An isoleucine stood out among the polar side chains of one helix of the target, a CBS domain-containing protein from Pseudomonadota, close to a strand rich in valine.

The target sequence was: MLRSMLVKDYMIGDQLAFTPATNLLKAVHKLLEHRLSGAPVVDENARLIGFLSEKDCLKAALDASYFRSEEGLVRDFMSTDVVAVSTDATLIDAIQIFVSSSFSRLPVVEGARLVGQISRHDILKGLERLR

The starting minibinder, of 85 residues, was: MKYLVLEVDYDIAPTIFKVAHKISKELKEGMIIVALPSEDINGVAFLIQVKNPEKFKKLVIEELKKQGYEELIPKIKFSFYEEPN

Folding the sequences together gives this model.
């Protein structure tokens, strides 16, 4: 039964995303405004190319205390070792990632294109429906 | 874009993911996409977008051996894929 439940059916399609050219300080403001620990980074074709986390921002702030941070861009501080799930992945696939890592949400891609996100909360709601 | 593709049965998927993710974090590179396998198997595909997929494959194999998982290596279907620009 879980193998028939797909990520695309439980994902959230609307989410904050940055471009590599986004000013870092503006990105920090957006993360705080939306109360997010991070957000994906996409290119001009909405392809997922990175992820900017609160940790990345804190590292950048530490660097900025030695150098000016107003010129920093998302691409200068983003992580490129990103984990994502395909729209065709099952909830089982997502669960395995969440239990074997500290991720609370994952970017969802169709091919390489960012199309949404899925959280531990989304998974738990799906599991509750199986009762 | 260049990809290393690992296709594995569900029973070893968590182990293979943890190894690939460890290498990705150590390199600070490599997007791992969890996807449907290309063959009709009871498992998962890990598509790893990285500049040098052949090097990444070598690192995965070396790490599996280092952690005592050498017997899992034959259970992984390795392939390479390059997306046209």
């Amino acid at each position: 039964m879980l193998r028939s439940m797909l990520v695309k059916d439980y994902m959230i399609g609307d989410q904050l995303a940055f471009t590599p050219a986004t000013n870092l300080l503006k990105a920090v403001h957006k993360l705080l405004e939306h109360r997010l620990s991070g957000a994906p980074v996409v290119d001009e074709n909405a392809r997922l190319i990175g992820f900017l986390s609160e940790k990345d921002c804190l590292k950048a702030a530490l660097d900025a205390s030695y150098f000016r941070s107003e010129e920093g861009l998302v691409r200068d501080f983003m992580s490129t070792d990103v984990v994502a799930v395909s729209t065709d992945a099952t909830l089982i696939d997502a669960i395995q990632i969440f239990v074997s890592s500290s991720f609370s949400r994952l970017p969802v891609v169709e091919g390489a294109r960012l199309v949404g996100q899925i959280s531990r909360h989304d998974i738990l709601k799906g599991l509750e429906r199986l009762r | 874009m260049k990809y290393l593709v690992l296709e594995v049965d569900y029973d070893i998927a968590p182990t293979i993911f943890k190894v690939a993710h460890k290498i990705s974090k150590e390199l600070k590179e490599g997007m791992i996409i969890v996807a449907l396998p290309s063959e009709d198997i009871n498992g998962v595909a890990f598509l790893i977008q990285v500049k040098n997929p052949e090097k990444f494959k070598k690192l995965v194999i070396e790490e599996l051996k280092k952690q005592g998982y050498e017997e899992l290596i034959p259970k992984i279907k390795f392939s390479f894929y390059e997306e046209p620009n």

All structures and binding effects described here were computed, and experiments might show something different. Each variant carried one or more swaps in the binder and was compared with the incumbent, the best design up to that point.

The first swap was Tyr10 to Ile, in the binder's first helix. The starting design had no reliable placement on the target, so the tyrosine had no assignable partners. Predicted binding was reduced. The variant could not be placed reliably either, which left no structural explanation.

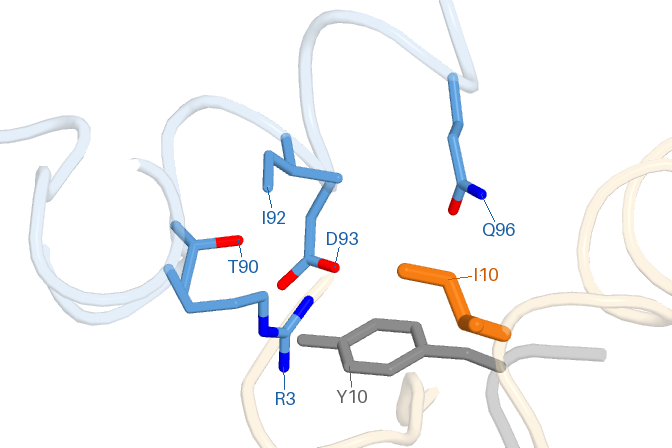
Tyr10 to Ile, with the old side chain gray, the new one orange, and target residues, including Ile92, Asp93 and Gln96, blue. Throughout, dashed lines are the polar contacts of just the one model drawn; the text follows the consensus of the predictions, so the two can differ.

Ile32 to Leu changed a residue of the binder's second strand, again without known partners. The swap was predicted to impair binding. The arrangement of the complex remained uncertain, although leucine's weaker preference for strands may have played a part.

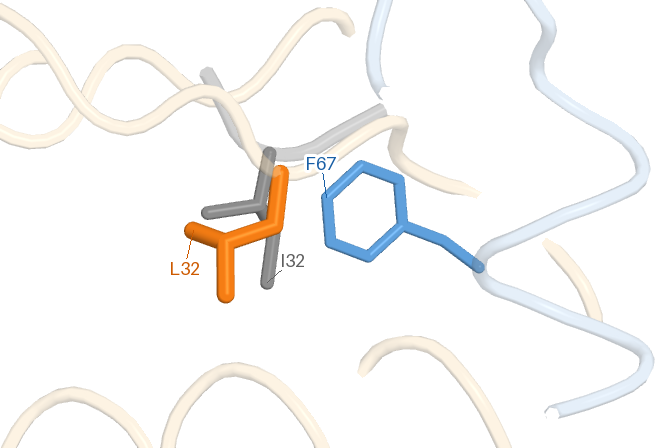
Ile32 to Leu near target Phe67, with the old binder laid onto the new pose.

Met31 to Ile altered the preceding strand residue, whose contacts were equally undefined. Predicted binding was greatly improved, and this variant became the incumbent. The binder now had a credible pose, in which Ile31 made a backbone hydrogen bond to target Asp81 and paired with the main chain of target Val82. Because these were backbone contacts, the side chain probably acted indirectly: isoleucine branches at its beta carbon and favors the extended shape needed for strand pairing.

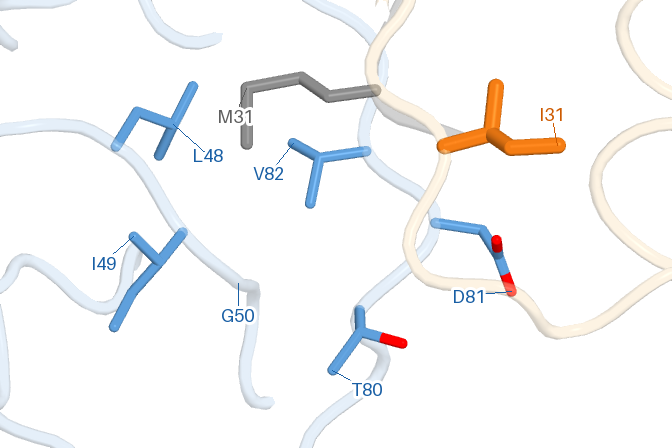
Met31 to Ile beside target Leu48, Ile49, Asp81 and Val82.

Ala35 to Gly removed a methyl group farther along that strand. The alanine had rested against target Ile97 while its backbone paired with target Ala84 and Ser86. This was predicted to diminish binding. Glycine kept the hydrogen bonds but lost the contact with Ile97, which binder Phe46 now touched. Poorer packing and a more flexible strand were the likely costs.

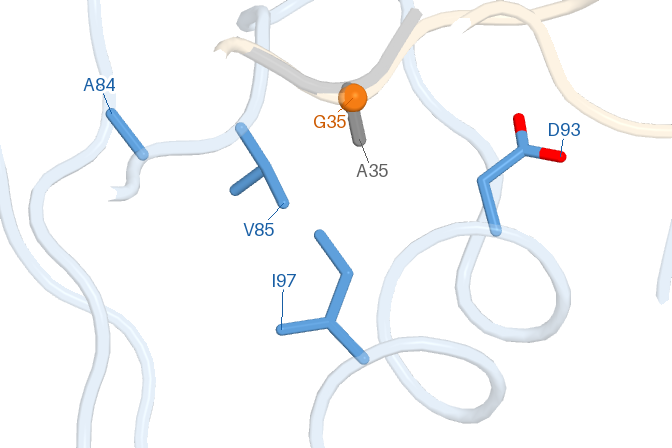
Ala35 to Gly with target Ala84, Val85, Asp93 and Ile97.

The next variant combined Ala35 to Ile, at the same position facing target Ile97, with Pro37 to Ser in the following loop, where the proline had lain against target Asp88 and Ala89. The pair was predicted to be severely damaging. No dependable pose remained. Crowding by isoleucine or a loosened loop could have been responsible, but the effects could not be separated.

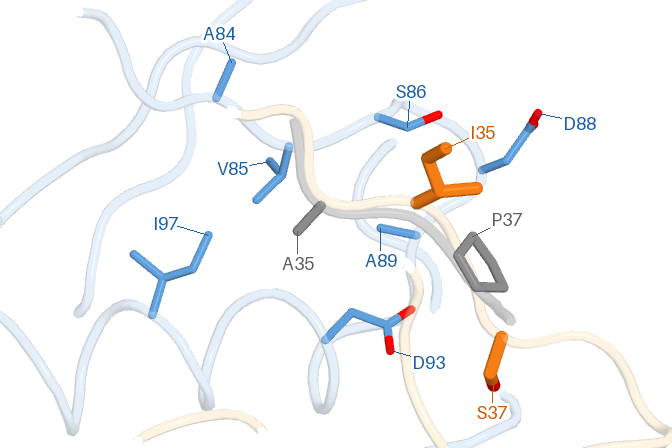
Ala35 to Ile and Pro37 to Ser, laid onto the earlier pose, near target Ala84, Asp88, Ala89 and Ile97.

Phe17 to Arg put a charge on the first helix, where the ring had covered target Val83 and Ile97. Predicted binding fell sharply. The arginine formed a salt bridge with target Asp81 and the binder shifted, bringing its Met1 against target Arg47. Binder Tyr10 lost its packing with target Ile92 and Gln96, and binder Ala13 also left Gln96. An ion pair apparently could not replace the burial of a hydrophobic patch.

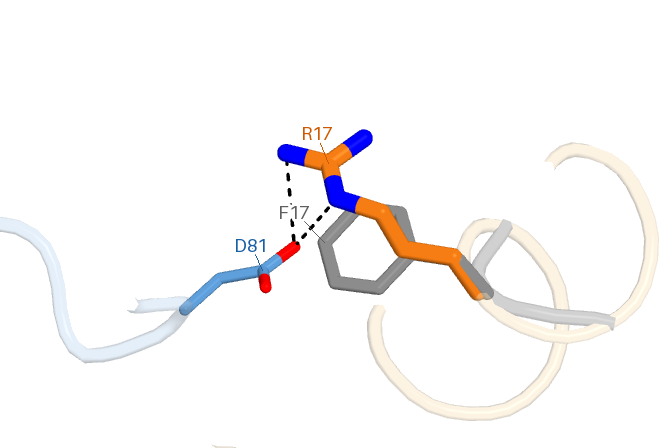
Phe17 to Arg and target Asp81, with the old binder laid onto the new pose.

Val34 to Ala shortened a second-strand residue that had touched target Ala84, Val85, Ser86 and Val109. The swap was predicted to impair binding greatly, and the binder could no longer be positioned with confidence. Valine had probably supplied both nonpolar surface and a bias toward the strand conformation.

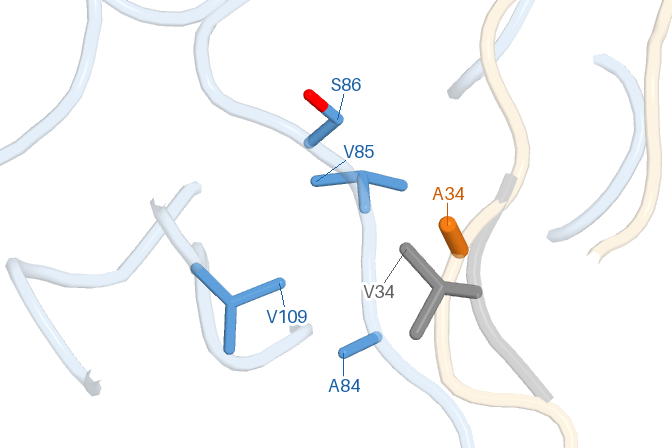
Val34 to Ala, laid onto the earlier pose, with target Ala84, Val85, Ser86 and Val109.

Ser24 to Thr added a methyl group to a first-helix residue that had only grazed target Asp81. Predicted binding was much reduced. Threonine made the same marginal contact, but the binder's Lys28 and Gly30 now bonded to target Thr80, Gly30 gave up Asp81, and Met1 reached target Arg47. Binder Ala13 and Pro14 parted from target Gln96 and Val99. Beta branching may have strained the helix, since the local contact explained nothing.

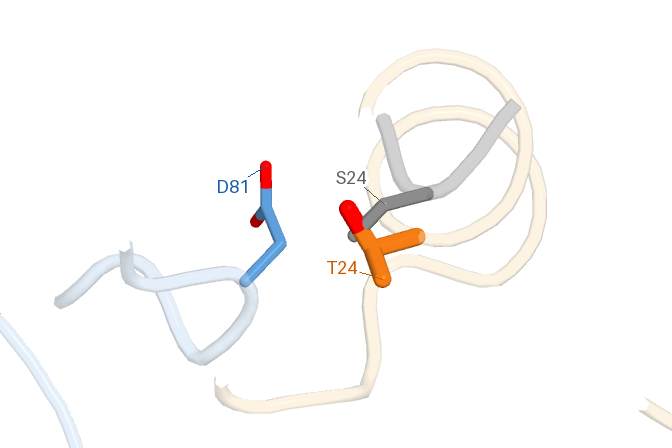
Ser24 to Thr beside target Asp81.

Val44 to Met lengthened a side chain of the third strand that had leaned on target Asp93. It was predicted to be advantageous and was carried forward with Ile31. Methionine reached target Gln96 as well as Asp93, and binder Phe46 met target Ile97, although the contacts of binder Ala13 and Pro14 were lost. A long, flexible side chain plausibly followed the target helix better, since even polar residues offer methylene groups for packing.

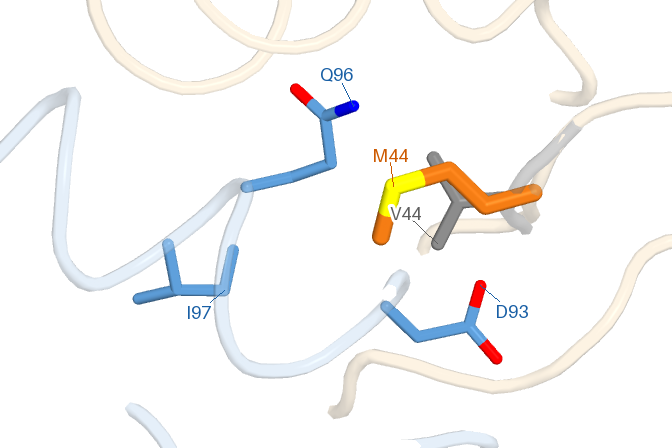
Val44 to Met with target Asp93, Gln96 and Ile97.

Ile32 to Met revisited a strand position that by then lightly brushed target Leu48 and Val82. Predicted binding was essentially unchanged, and the incumbent stayed. Methionine settled more fully against Leu48, while binder Gly30 lost its backbone bond to target Asp81. The gain and loss may have offset each other.

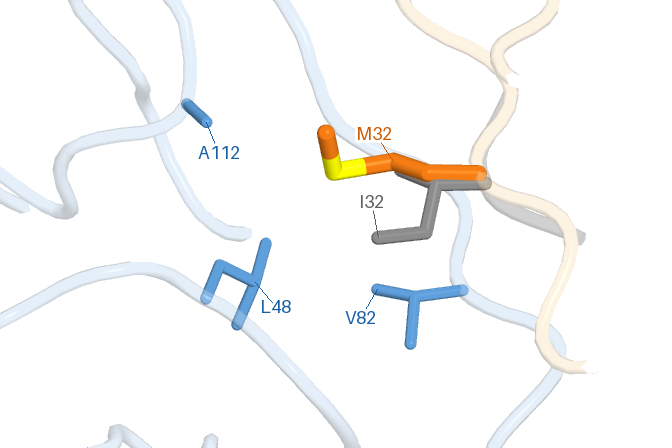
Ile32 to Met with target Leu48, Val82 and Ala112.

Glu29 to Asp and Pro37 to Met changed the loops at either end of the second strand. The glutamate had scarcely reached target Asp81, whereas the proline had sat against target Asp88 and Ala89. Together the swaps were predicted to diminish binding greatly. Asp29 only skimmed target Thr80 and Asp81, and Met37 found no lasting partner. Binder Ile31 lost its backbone bonds as neighboring Gly30 took over pairing with target Val82. Disturbed strand pairing was a possible cause, though neither swap could be singled out.

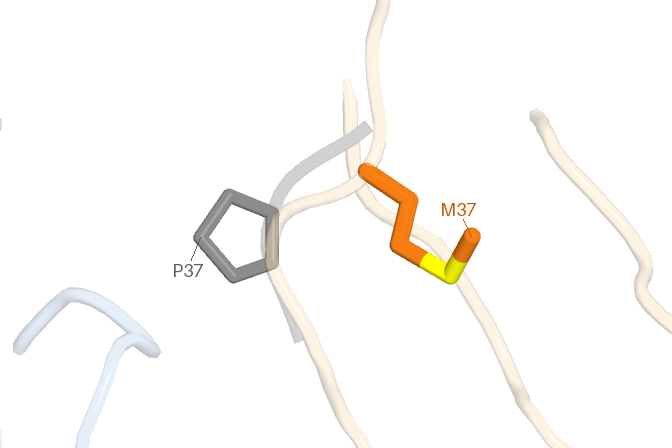
Pro37 to Met, with the old binder laid onto the new pose and no target residue close enough to draw.

Ile31 to Gln placed a polar side chain where the binder's backbone had bonded to target Asp81 and Val82. The change was predicted to be highly damaging. Pairing with Val82 survived, and binder Ile32 gained packing there, but the bond to Asp81 disappeared. Glutamine, like the original methionine, lacks a beta branch, which supported the idea that isoleucine helped shape the strand.

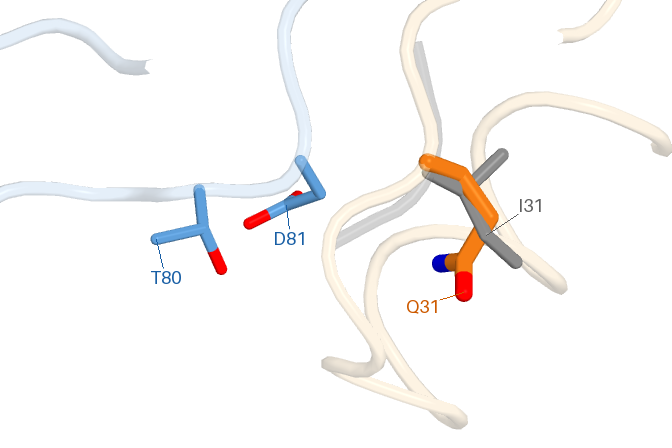
Ile31 to Gln near target Thr80 and Asp81.

Phe17 to Ser came together with Gly43 to Arg. The helical phenylalanine had bridged target Val83 and Ile97, and the glycine, in the third strand, had made only glancing contact with target Asp93. Predicted binding was greatly reduced, and no trustworthy pose emerged. Loss of the ring would fit the earlier result at position 17, but a bulky residue in place of glycine could also have disrupted the binder.

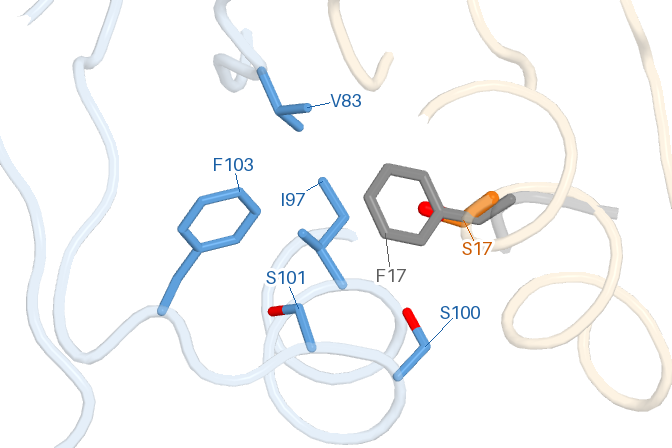
Phe17 to Ser with target Val83, Ile97, Ser100, Ser101 and Phe103.

Leu36 to Pro and Ile41 to Pro both fell in the loop after the second strand. The leucine had been at the edge of contact with target Ser86, Ala89 and Asp93, and the isoleucine had no consistent partner. The pair was predicted to boost binding, and both swaps entered the incumbent. Pro36 nestled against target Asp88 and Ala89, and the backbone of Pro41 accepted a hydrogen bond from target Arg3. Elsewhere, binder Met1 met target Arg47, and binder Lys28 and Gly30 bonded to target Thr80, while Ile31 gave up its backbone bonds. The prolines may have stiffened the loop in a suitable shape, but neither was tested alone.

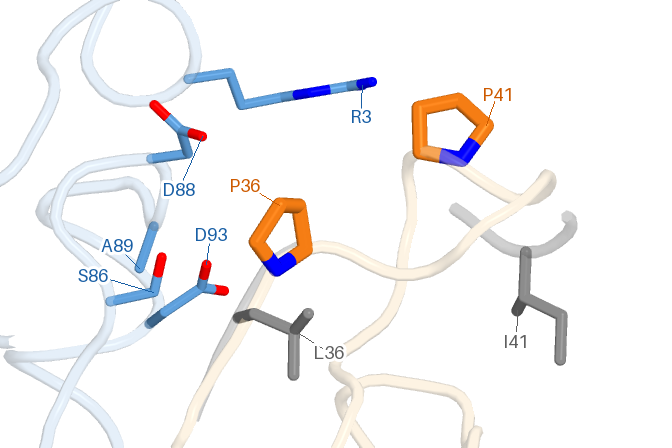
Leu36 to Pro and Ile41 to Pro with target Arg3, Ser86, Asp88, Ala89 and Asp93.

Phe17 to Tyr added a hydroxyl to the ring lying on target Val83 and Ile97. This was predicted to impair binding. Tyrosine kept those partners and also touched target Ser100, while binder Ile31 gained target Leu48, so the contacts did not account for the loss. Partly burying a hydroxyl without a hydrogen bond partner may have carried a penalty.

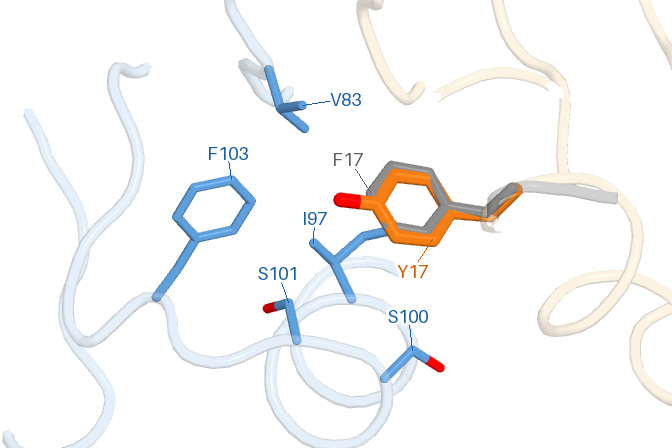
Phe17 to Tyr with target Val83, Ile97, Ser100, Ser101 and Phe103.

Val34 to Met changed a residue that now paired with target Ala84 and Ser86 and lay against target Val85 and Ile97. Much of that role had once belonged to binder Ala35, suggesting that the strand had slipped by one residue. Predicted binding was strongly reduced. Methionine retained the same partners, and binder Ile33 added a contact with Val85, so the contacts offered no explanation. As with alanine, losing valine's compact, branched shape was a plausible cause.

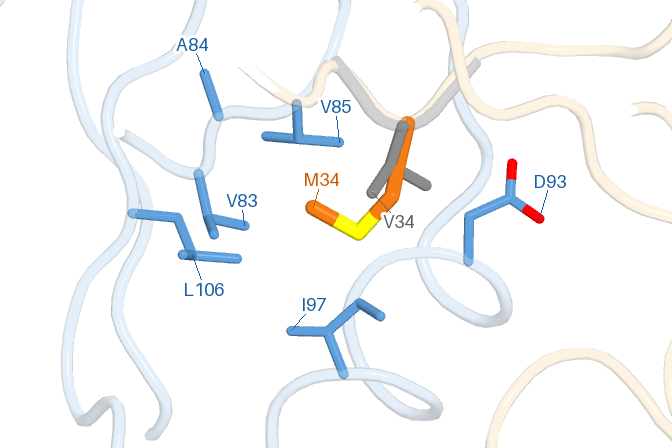
Val34 to Met among target Val83, Ala84, Val85, Ile97 and Leu106.

The best design overall thus carried Met31 to Ile, Leu36 to Pro, Ile41 to Pro and Val44 to Met. Its predicted binding was far better than that of the starting design, and its interface was modelled with confidence.

Its sequence was: MKYLVLEVDYDIAPTIFKVAHKISKELKEGIIIVAPPSEDPNGMAFLIQVKNPEKFKKLVIEELKKQGYEELIPKIKFSFYEEPN

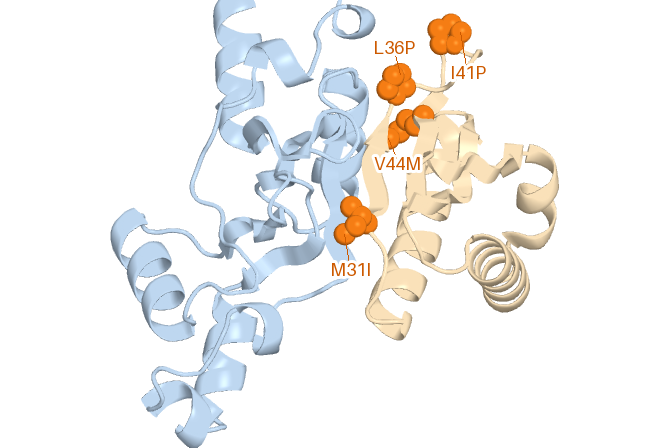
The final complex, with the target pale blue, the binder pale orange, and side chains that differ from the start as orange spheres.

The predictions favored a binder that laid a strand along target Thr80 to Ser86, paired through the backbones of binder Gly30, Ile32 and Val34. Beta-branched hydrophobic side chains suited that strand, especially Ile31 and Val34, while position 32 tolerated methionine. They also favored nonpolar cover for target Ile97, supplied by binder Val34, by the plain aromatic ring of Phe17, which extended to target Val83, and by the flexible Met44, which extended to target Asp93 and Gln96. At the rim, prolines at binder positions 36 and 41 were favored as a pair.

The predictions disfavored charge or a hydroxyl at binder position 17, threonine at 24, methionine or glutamine at 31, alanine or methionine at 34, and glycine at 35. Both variants that replaced Pro37 also fared poorly, though each carried another swap. Added contacts alone were an unreliable guide to predicted binding, which appeared to depend more on a well-formed strand and close nonpolar packing beside it.